Scientist: The target is a DUF2188 domain-containing protein from an unclassified Cupriavidus: MTCKANVHVIPHGKGWDVRQDGAAGARFHYDTMEDAIKAGTALAEREKVELMVHGMNGQLRFSSNMKH

The starting design is a 93-residue minibinder: HKLSRKEKRKLIREIERALNEFGGENIDEFDEFLDEVEEIIDKLGPKLKRRLKKLLRDFKRFFKDQAKNGASLKELKQLIRGFVFIVTRIIKQ

Co-folded model of the target and the binder:
Amino acid sequence: MTCKANVHVIPHGKGWDVRQDGAAGARFHYDTMEDAIKAGTALAEREKVELMVHGMNGQLRFSSNMKH
Amino acid sequence: HKLSRKEKRKLIREIERALNEFGGENIDEFDEFLDEVEEIIDKLGPKLKRRLKKLLRDFKRFFKDQAKNGASLKELKQLIRGFVFIVTRIIKQ
Repeated sequence: MTCKANVHVIPHGKGWDVRQDGAAGARFHYDTMEDAIKAGTALAEREKVELMVHGMNGQLRFSSNMKH
Repeated sequence: HKLSRKEKRKLIREIERALNEFGGENIDEFDEFLDEVEEIIDKLGPKLKRRLKKLLRDFKRFFKDQAKNGASLKELKQLIRGFVFIVTRIIKQ
């Protein structure tokens, strides 16, 4: 394994998508940004990757830290 | 890593209580809420505190950019609720 597939929360239509990098990556749709962020956070934790929340003019990046 | 699991849960409840009392009727209320969250973060052990203070700085910048670019109060509330979820997940780790 050489690259990590980060998780993105992106506006789509009248709601928000949670998408993981990669052509075959998971794509989920949520009506609210809150639900998309919650789902994206859980996915990024499971996958040990970063979460990126896309706004109108920028991104918010959260690093998943799995230290025990 | 100085805090017990019980102490972490107490701080999470403090954040959740602050969120429950948060009205979000104007931008000043958002700033006041984020200041309260920072005060709670200051009670964490040094590793979590450092990580979450960086995240809070980045979030404040992103939040202000969204507000400046026309995000509604409804959208800003949703963003705040999502941020709190992220913070509480990190504290639980």

How does it sit?

Colleague: Its third helix lies along a target strand and loop, from Gly55 to Ser63. Its fourth lies against the target helix running from Met33 to Glu45. Every structure and binding outcome here is a computer prediction, not a measurement.

Scientist: The binder's last residue, Gln93, only grazes target Glu45, Asn65 and Met66. Is Gln93 to Asn a predicted upgrade or downgrade?

Colleague: Neither; a sideways move. Asn hydrogen-bonds to Glu45 and rests against Met66, but contacts from a chain end may be too mobile to add much. The starting design remains the baseline.

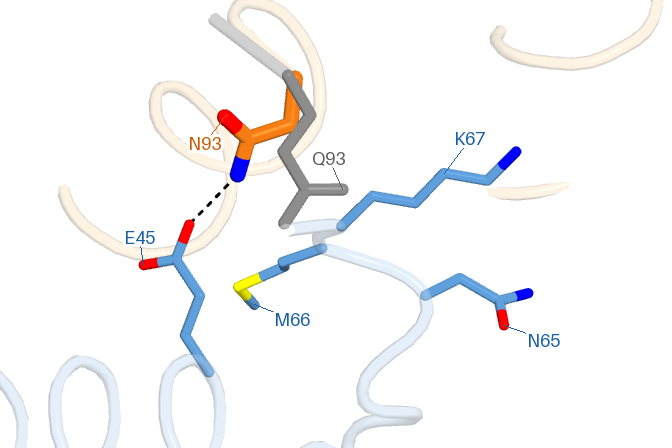
Gln93 to Asn near target Glu45 and Met66, with the old side chain gray, the new one orange and target residues blue. Throughout, dashed lines are the polar contacts of just the one model drawn; some don't hold up in repeat predictions, and the text doesn't count them.

Scientist: Binder Gly82, in the fourth helix, brushes target Glu34 and Ile37. With Gly82 to Tyr, would predicted binding remain the same?

Colleague: No, it would fall sharply. Tyr reaches target Ile37, Leu51, Val53 and Phe62 and hydrogen-bonds to the Leu51 backbone, but the binder shifts and loses contacts elsewhere. The ring probably cannot fit without displacing the helix.

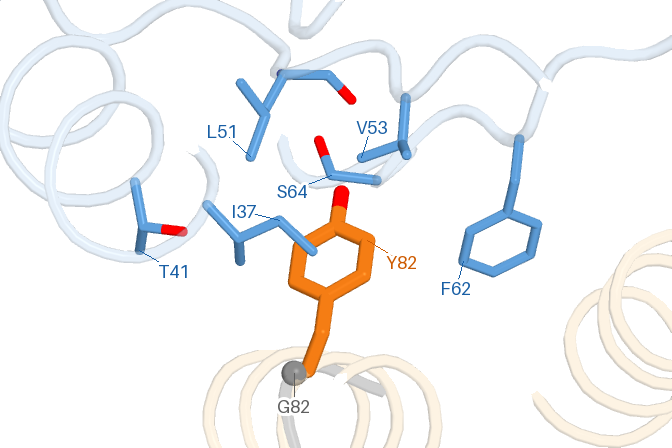
Gly82 to Tyr among target Ile37, Leu51, Val53 and Phe62.

Scientist: Phe59, in the binder's third helix, lies against target Leu60. Is predicted binding lost with Phe59 to Gln?

Colleague: Yes, it declines steeply. Gln only skims target Phe62, and a polar amide is likely a poor substitute for a ring on this hydrophobic patch.

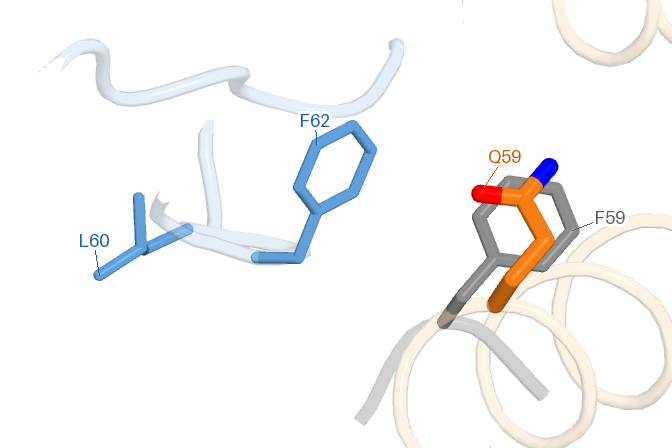
Phe59 to Gln beside target Leu60 and Phe62.

Scientist: Gln78, in the binder's fourth helix, hydrogen-bonds to the backbone of target Met33. Is Gln78 to Arg an upgrade or a downgrade?

Colleague: Neither, by the prediction. Arg gives up that bond and leans on target Thr32, so the bond itself seems dispensable.

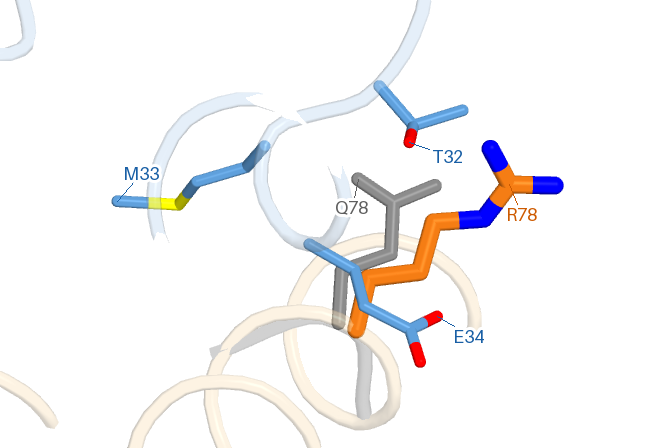
Gln78 to Arg near target Thr32, Met33 and Glu34.

Scientist: If Gln78 to Met replaced that same hydrogen-bonding residue, would binding hold steady?

Colleague: No, it is expected to decrease. Met rests on Thr32 just as Arg does, so contacts don't explain the difference. This spot may prefer a polar side chain.

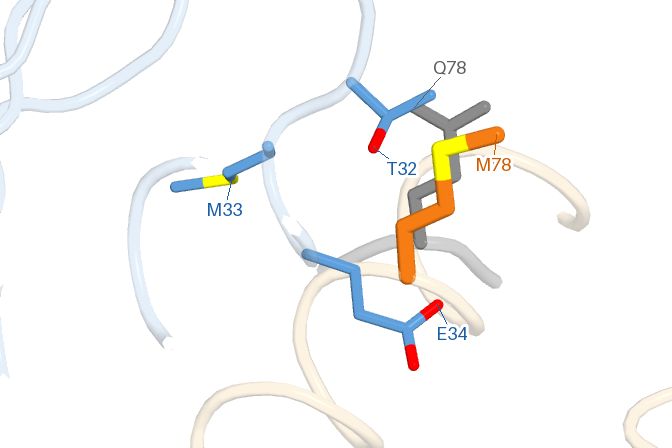
Gln78 to Met near target Thr32, Met33 and Glu34.

Scientist: Binder Phe85, in the fourth helix, covers target Lys38 and Thr41. Does Phe85 to Leu cost binding?

Colleague: Yes, a great deal in the model. Leu keeps Lys38 but loses Thr41, probably because it is too small to span both turns of the target helix.

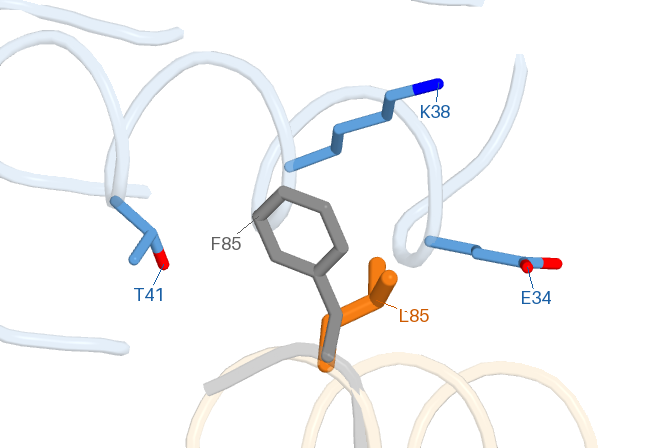
Phe85 to Leu by target Lys38 and Thr41.

Scientist: Arg51, in the binder's third helix, hydrogen-bonds to the backbone of target Ser63. Is Arg51 to Ser a step up or down?

Colleague: A sideways step in predicted binding. Ser makes no lasting target contact, while binder Gln93 gains a bond to the backbone of target Met66. The arginine's bond apparently contributes little.

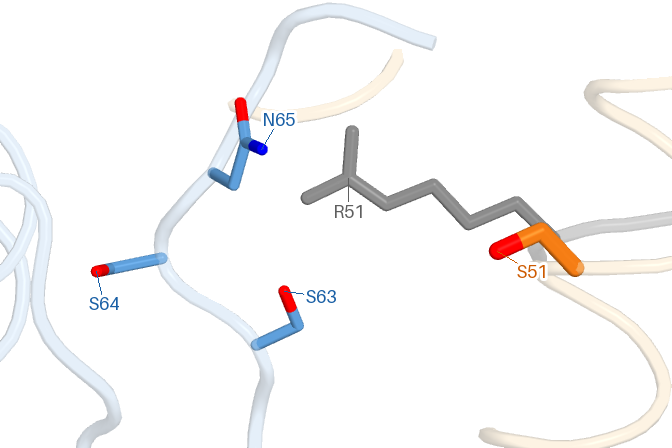
Arg51 to Ser near target Ser63, Ser64 and Asn65.

Scientist: Back to the binder's ring over target Lys38 and Thr41. Would Phe85 to Ile leave binding unchanged?

Colleague: No, predicted binding would drop, despite new contacts elsewhere. Ile also holds only Lys38, suggesting that hydrophobicity without the ring's breadth is not enough.

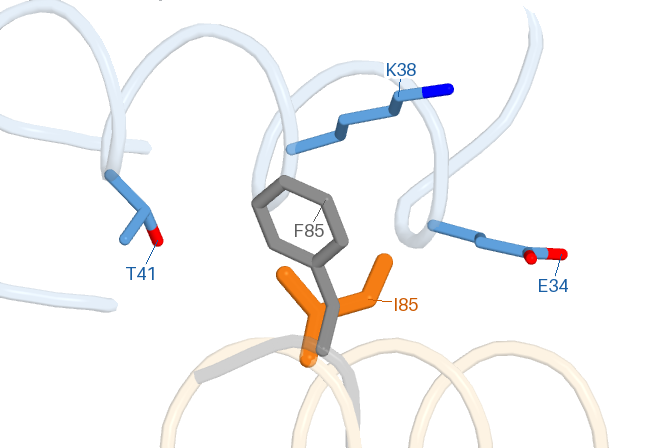
Phe85 to Ile by target Lys38 and Thr41.

Scientist: Binder Arg51 bonds to target Ser63, and binder Phe62, further along the third helix, sits on target Gly55, Gln59 and Leu60. Is binding lost with Arg51 to Leu plus Phe62 to Leu?

Colleague: Yes, modelled binding declines. Binder Leu51 has no stable partner, and Leu62 touches only target Val53. Since position 51 tolerates Ser, I suspect the missing ring, though neither replacement is isolated.

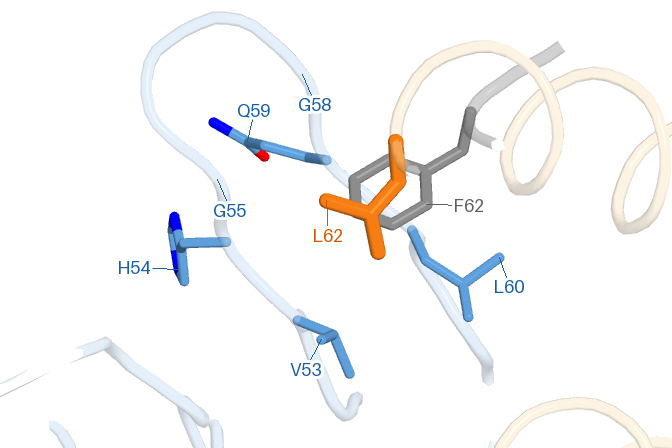
Phe62 to Leu near target Val53, Gly55, Gln59 and Leu60.

Scientist: What about Arg51 to Lys, again replacing the binder's link to the Ser63 backbone: upgrade or downgrade?

Colleague: Neither is predicted. Lys keeps the positive charge and bonds to the backbone of target Asn65 instead, seemingly an even trade. The baseline keeps Arg.

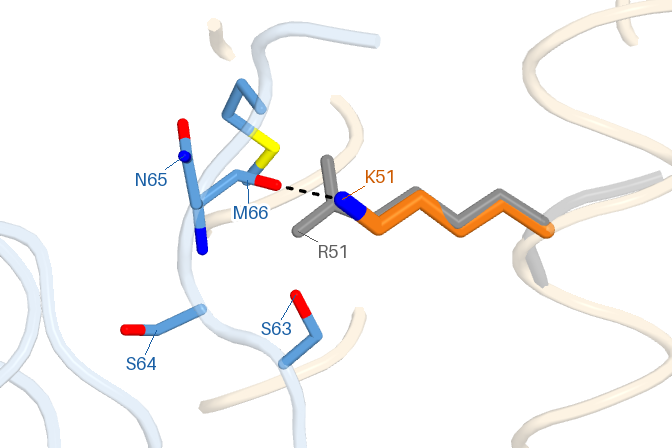
Arg51 to Lys near target Ser63 and Asn65.

Scientist: Binder Phe62 rests on target Gly55, Gln59 and Leu60, and Phe85 on Lys38 and Thr41. With Phe62 to Tyr and Phe85 to Trp, would binding stay the same?

Colleague: No, the prediction is far weaker. Tyr trades Gln59 for target Met33, and Trp keeps both partners, but binder Arg51 loses its bond and Gln66 slips off Gly55. The larger side chains may crowd the interface; either could be responsible.

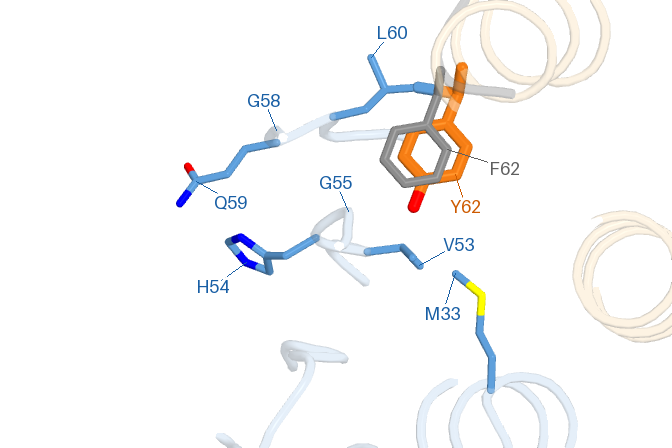
Phe62 to Tyr near target Met33, Gly55 and Leu60.

Scientist: A turn beyond Arg51 and its bond to target Ser63, binder Leu55 lies on target Phe62. Does binding suffer with Arg51 to Met and Leu55 to Val?

Colleague: Yes, in the model it does. Met rests on target Asn65, and Val still touches target Phe62. Val's lower preference for helices could matter, but the two effects can't be separated.

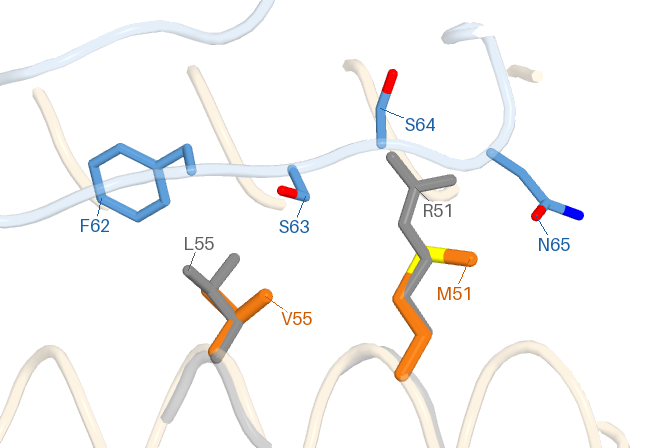
Arg51 to Met and Leu55 to Val along target Phe62 to Asn65.

Scientist: Binder Gln66, in the third helix, touches target Gly55 and hydrogen-bonds to the Met56 backbone, while Arg51 bonds to Ser63. Is Arg51 to Lys with Gln66 to Glu an upgrade or a downgrade?

Colleague: A predicted upgrade, and this variant becomes the baseline. Lys bonds to the Asn65 backbone. Glu keeps both of Gln's contacts and also nestles against Met56, and binder Phe59 now meets target Phe62. Lys alone is neutral, which points to Glu or the pairing; a carboxylate may accept the backbone hydrogen bond more strongly.

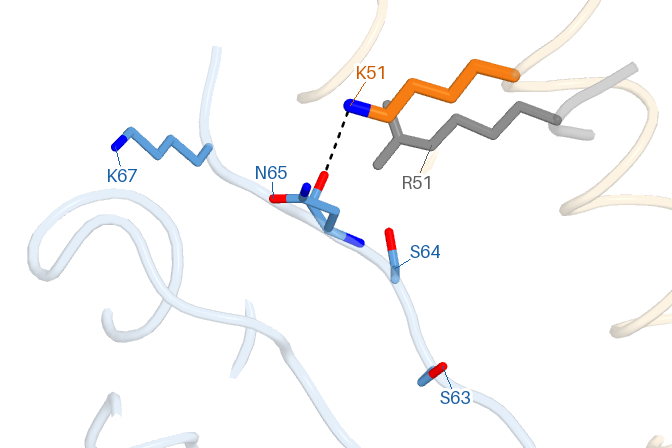
Arg51 to Lys near target Ser63, Ser64 and Asn65.

Scientist: In this baseline, binder Lys68 in the third helix has no regular target contact, and Gln78 rests on target Thr32 and Glu34. Would Lys68 to Arg with Gln78 to Asn leave binding as it is?

Colleague: Yes, it is computed to stay about the same. Arg also stays clear of the target, and Asn keeps Glu34, consistent with position 78 accepting various polar residues. Neither is carried forward.

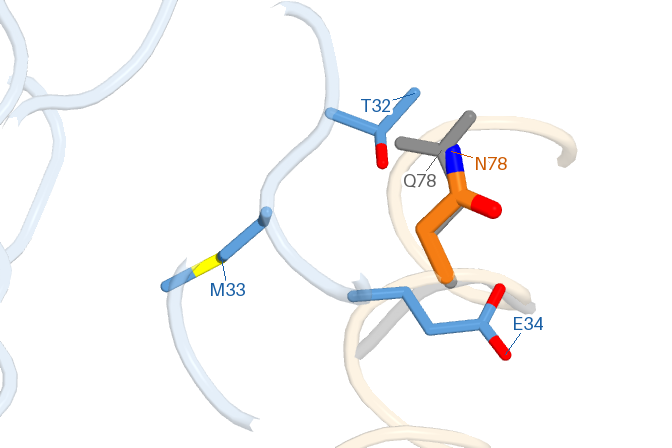
Gln78 to Asn near target Thr32 and Glu34.

Scientist: Binder Glu66 touches target Gly55 and Met56 and bonds to the latter's backbone. Is binding lost with Glu66 to Asp?

Colleague: Yes, predicted binding declines. Asp has the same charge but is one carbon shorter; it loses the bond and hardly meets the loop. Reach seems to matter here.

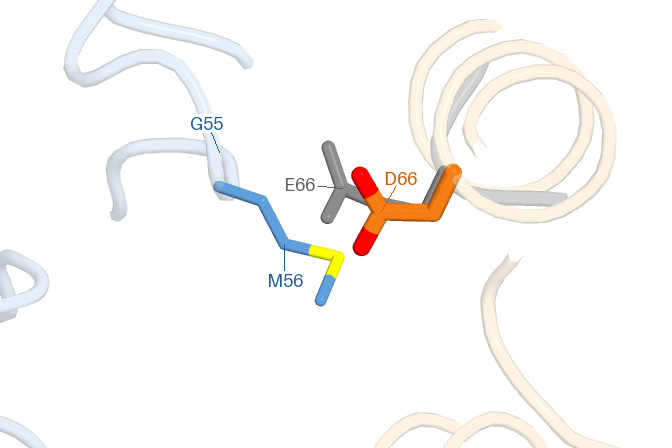
Glu66 to Asp beside target Gly55 and Met56.

Scientist: Binder Phe85 still covers target Lys38 and Thr41. Is Phe85 to Met an upgrade or a downgrade?

Colleague: A large predicted downgrade. Met touches target Glu34 and Lys38 but, like Leu and Ile, misses Thr41. A flexible chain apparently cannot stand in for the flat ring.

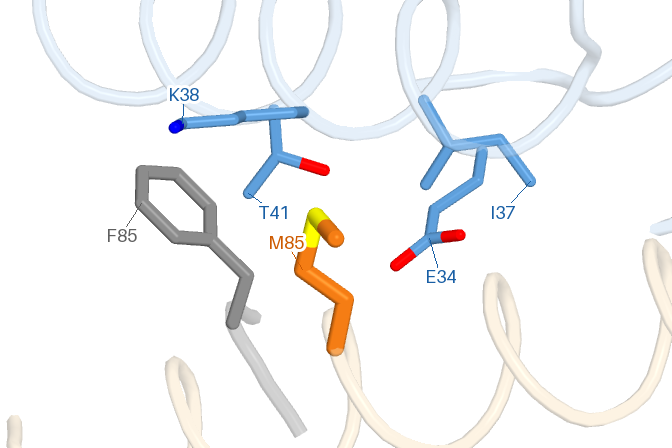
Phe85 to Met near target Glu34, Lys38 and Thr41.

Scientist: Binder Asn69, in the third helix, grazes target Met56 and Asn57. Arg89, in the fourth, lies on target Thr41 and forms a salt bridge with Glu45. Would binding hold with Asn69 to Thr and Arg89 to His?

Colleague: No, it is expected to weaken. Thr touches Met56 and hydrogen-bonds to Asn57. His touches Thr41 and Glu45, but the salt bridge becomes a hydrogen bond. Losing the charge pair may outweigh the gains, though Thr could contribute too.

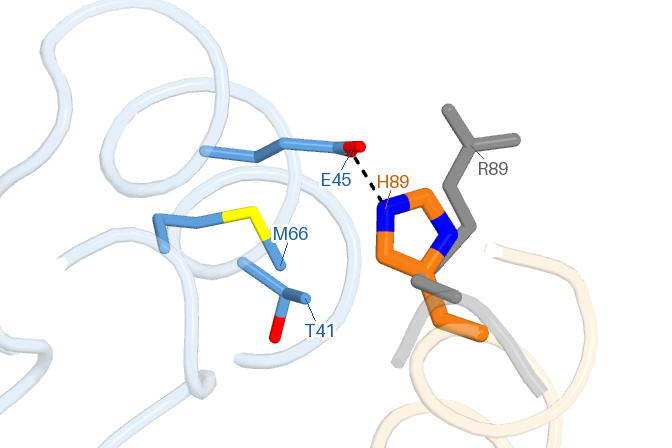
Arg89 to His by target Thr41 and Glu45.

Scientist: Binder Leu55 now rests on target Phe62 and Ser64. Is binding lost with Leu55 to Asp?

Colleague: No, the model shows a large gain, making this the baseline. Asp still touches target Phe62 and hydrogen-bonds to Ser64, and binder Lys51 now bonds to Ser64 too. The serine's hydroxyl probably favors a polar partner, which neither Leu nor Val supplies, and Asp may steady Lys51 a turn away.

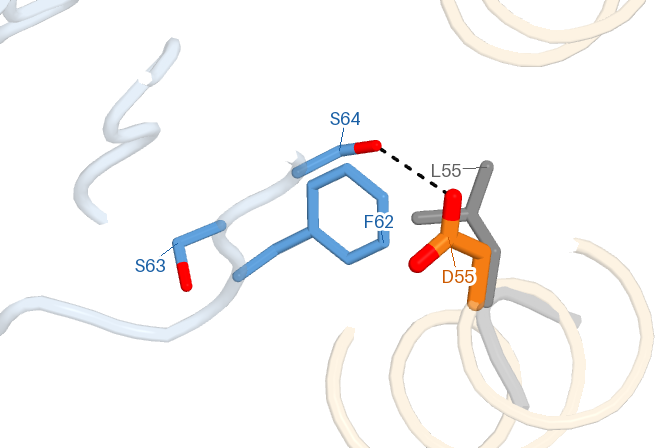
Leu55 to Asp beside target Phe62 and Ser64.

Scientist: Which design is best overall?

Colleague: That one, carrying Arg51 to Lys, Leu55 to Asp and Gln66 to Glu. Its predicted binding is far better than the starting design's, with a confidently modelled interface: HKLSRKEKRKLIREIERALNEFGGENIDEFDEFLDEVEEIIDKLGPKLKRKLKKDLRDFKRFFKDEAKNGASLKELKQLIRGFVFIVTRIIKQ

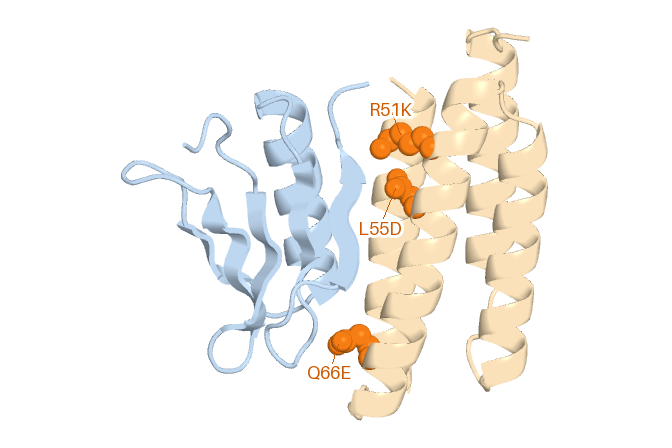
The final complex, target pale blue and binder pale orange, with side chains that differ from the start as orange spheres.

Scientist: So what does this target want from a binder?

Colleague: The predictions favor a hydrophobic center with polar anchors around it. In the center, they favor binder Phe59 against target Phe62, Phe85 across target Lys38 and Thr41, and room left by Gly82. Binder Phe62, beside target Val53 and Gly55, also looks worth keeping, though it is only replaced in paired variants.

Around that, they favor binder Asp55 and Lys51 bonding to target Ser64, Glu66 reaching the Met56 backbone, and probably Arg89 pairing with Glu45. Binder position 78 accepts several polar residues, and Asn can stand in at 93.

They disfavor a bulky ring at 82, Gln at 59, aliphatic side chains at 85, Met at 78 and a shortened acid at 66. Extra contacts alone do not ensure better predicted binding, especially when making them moves the binder.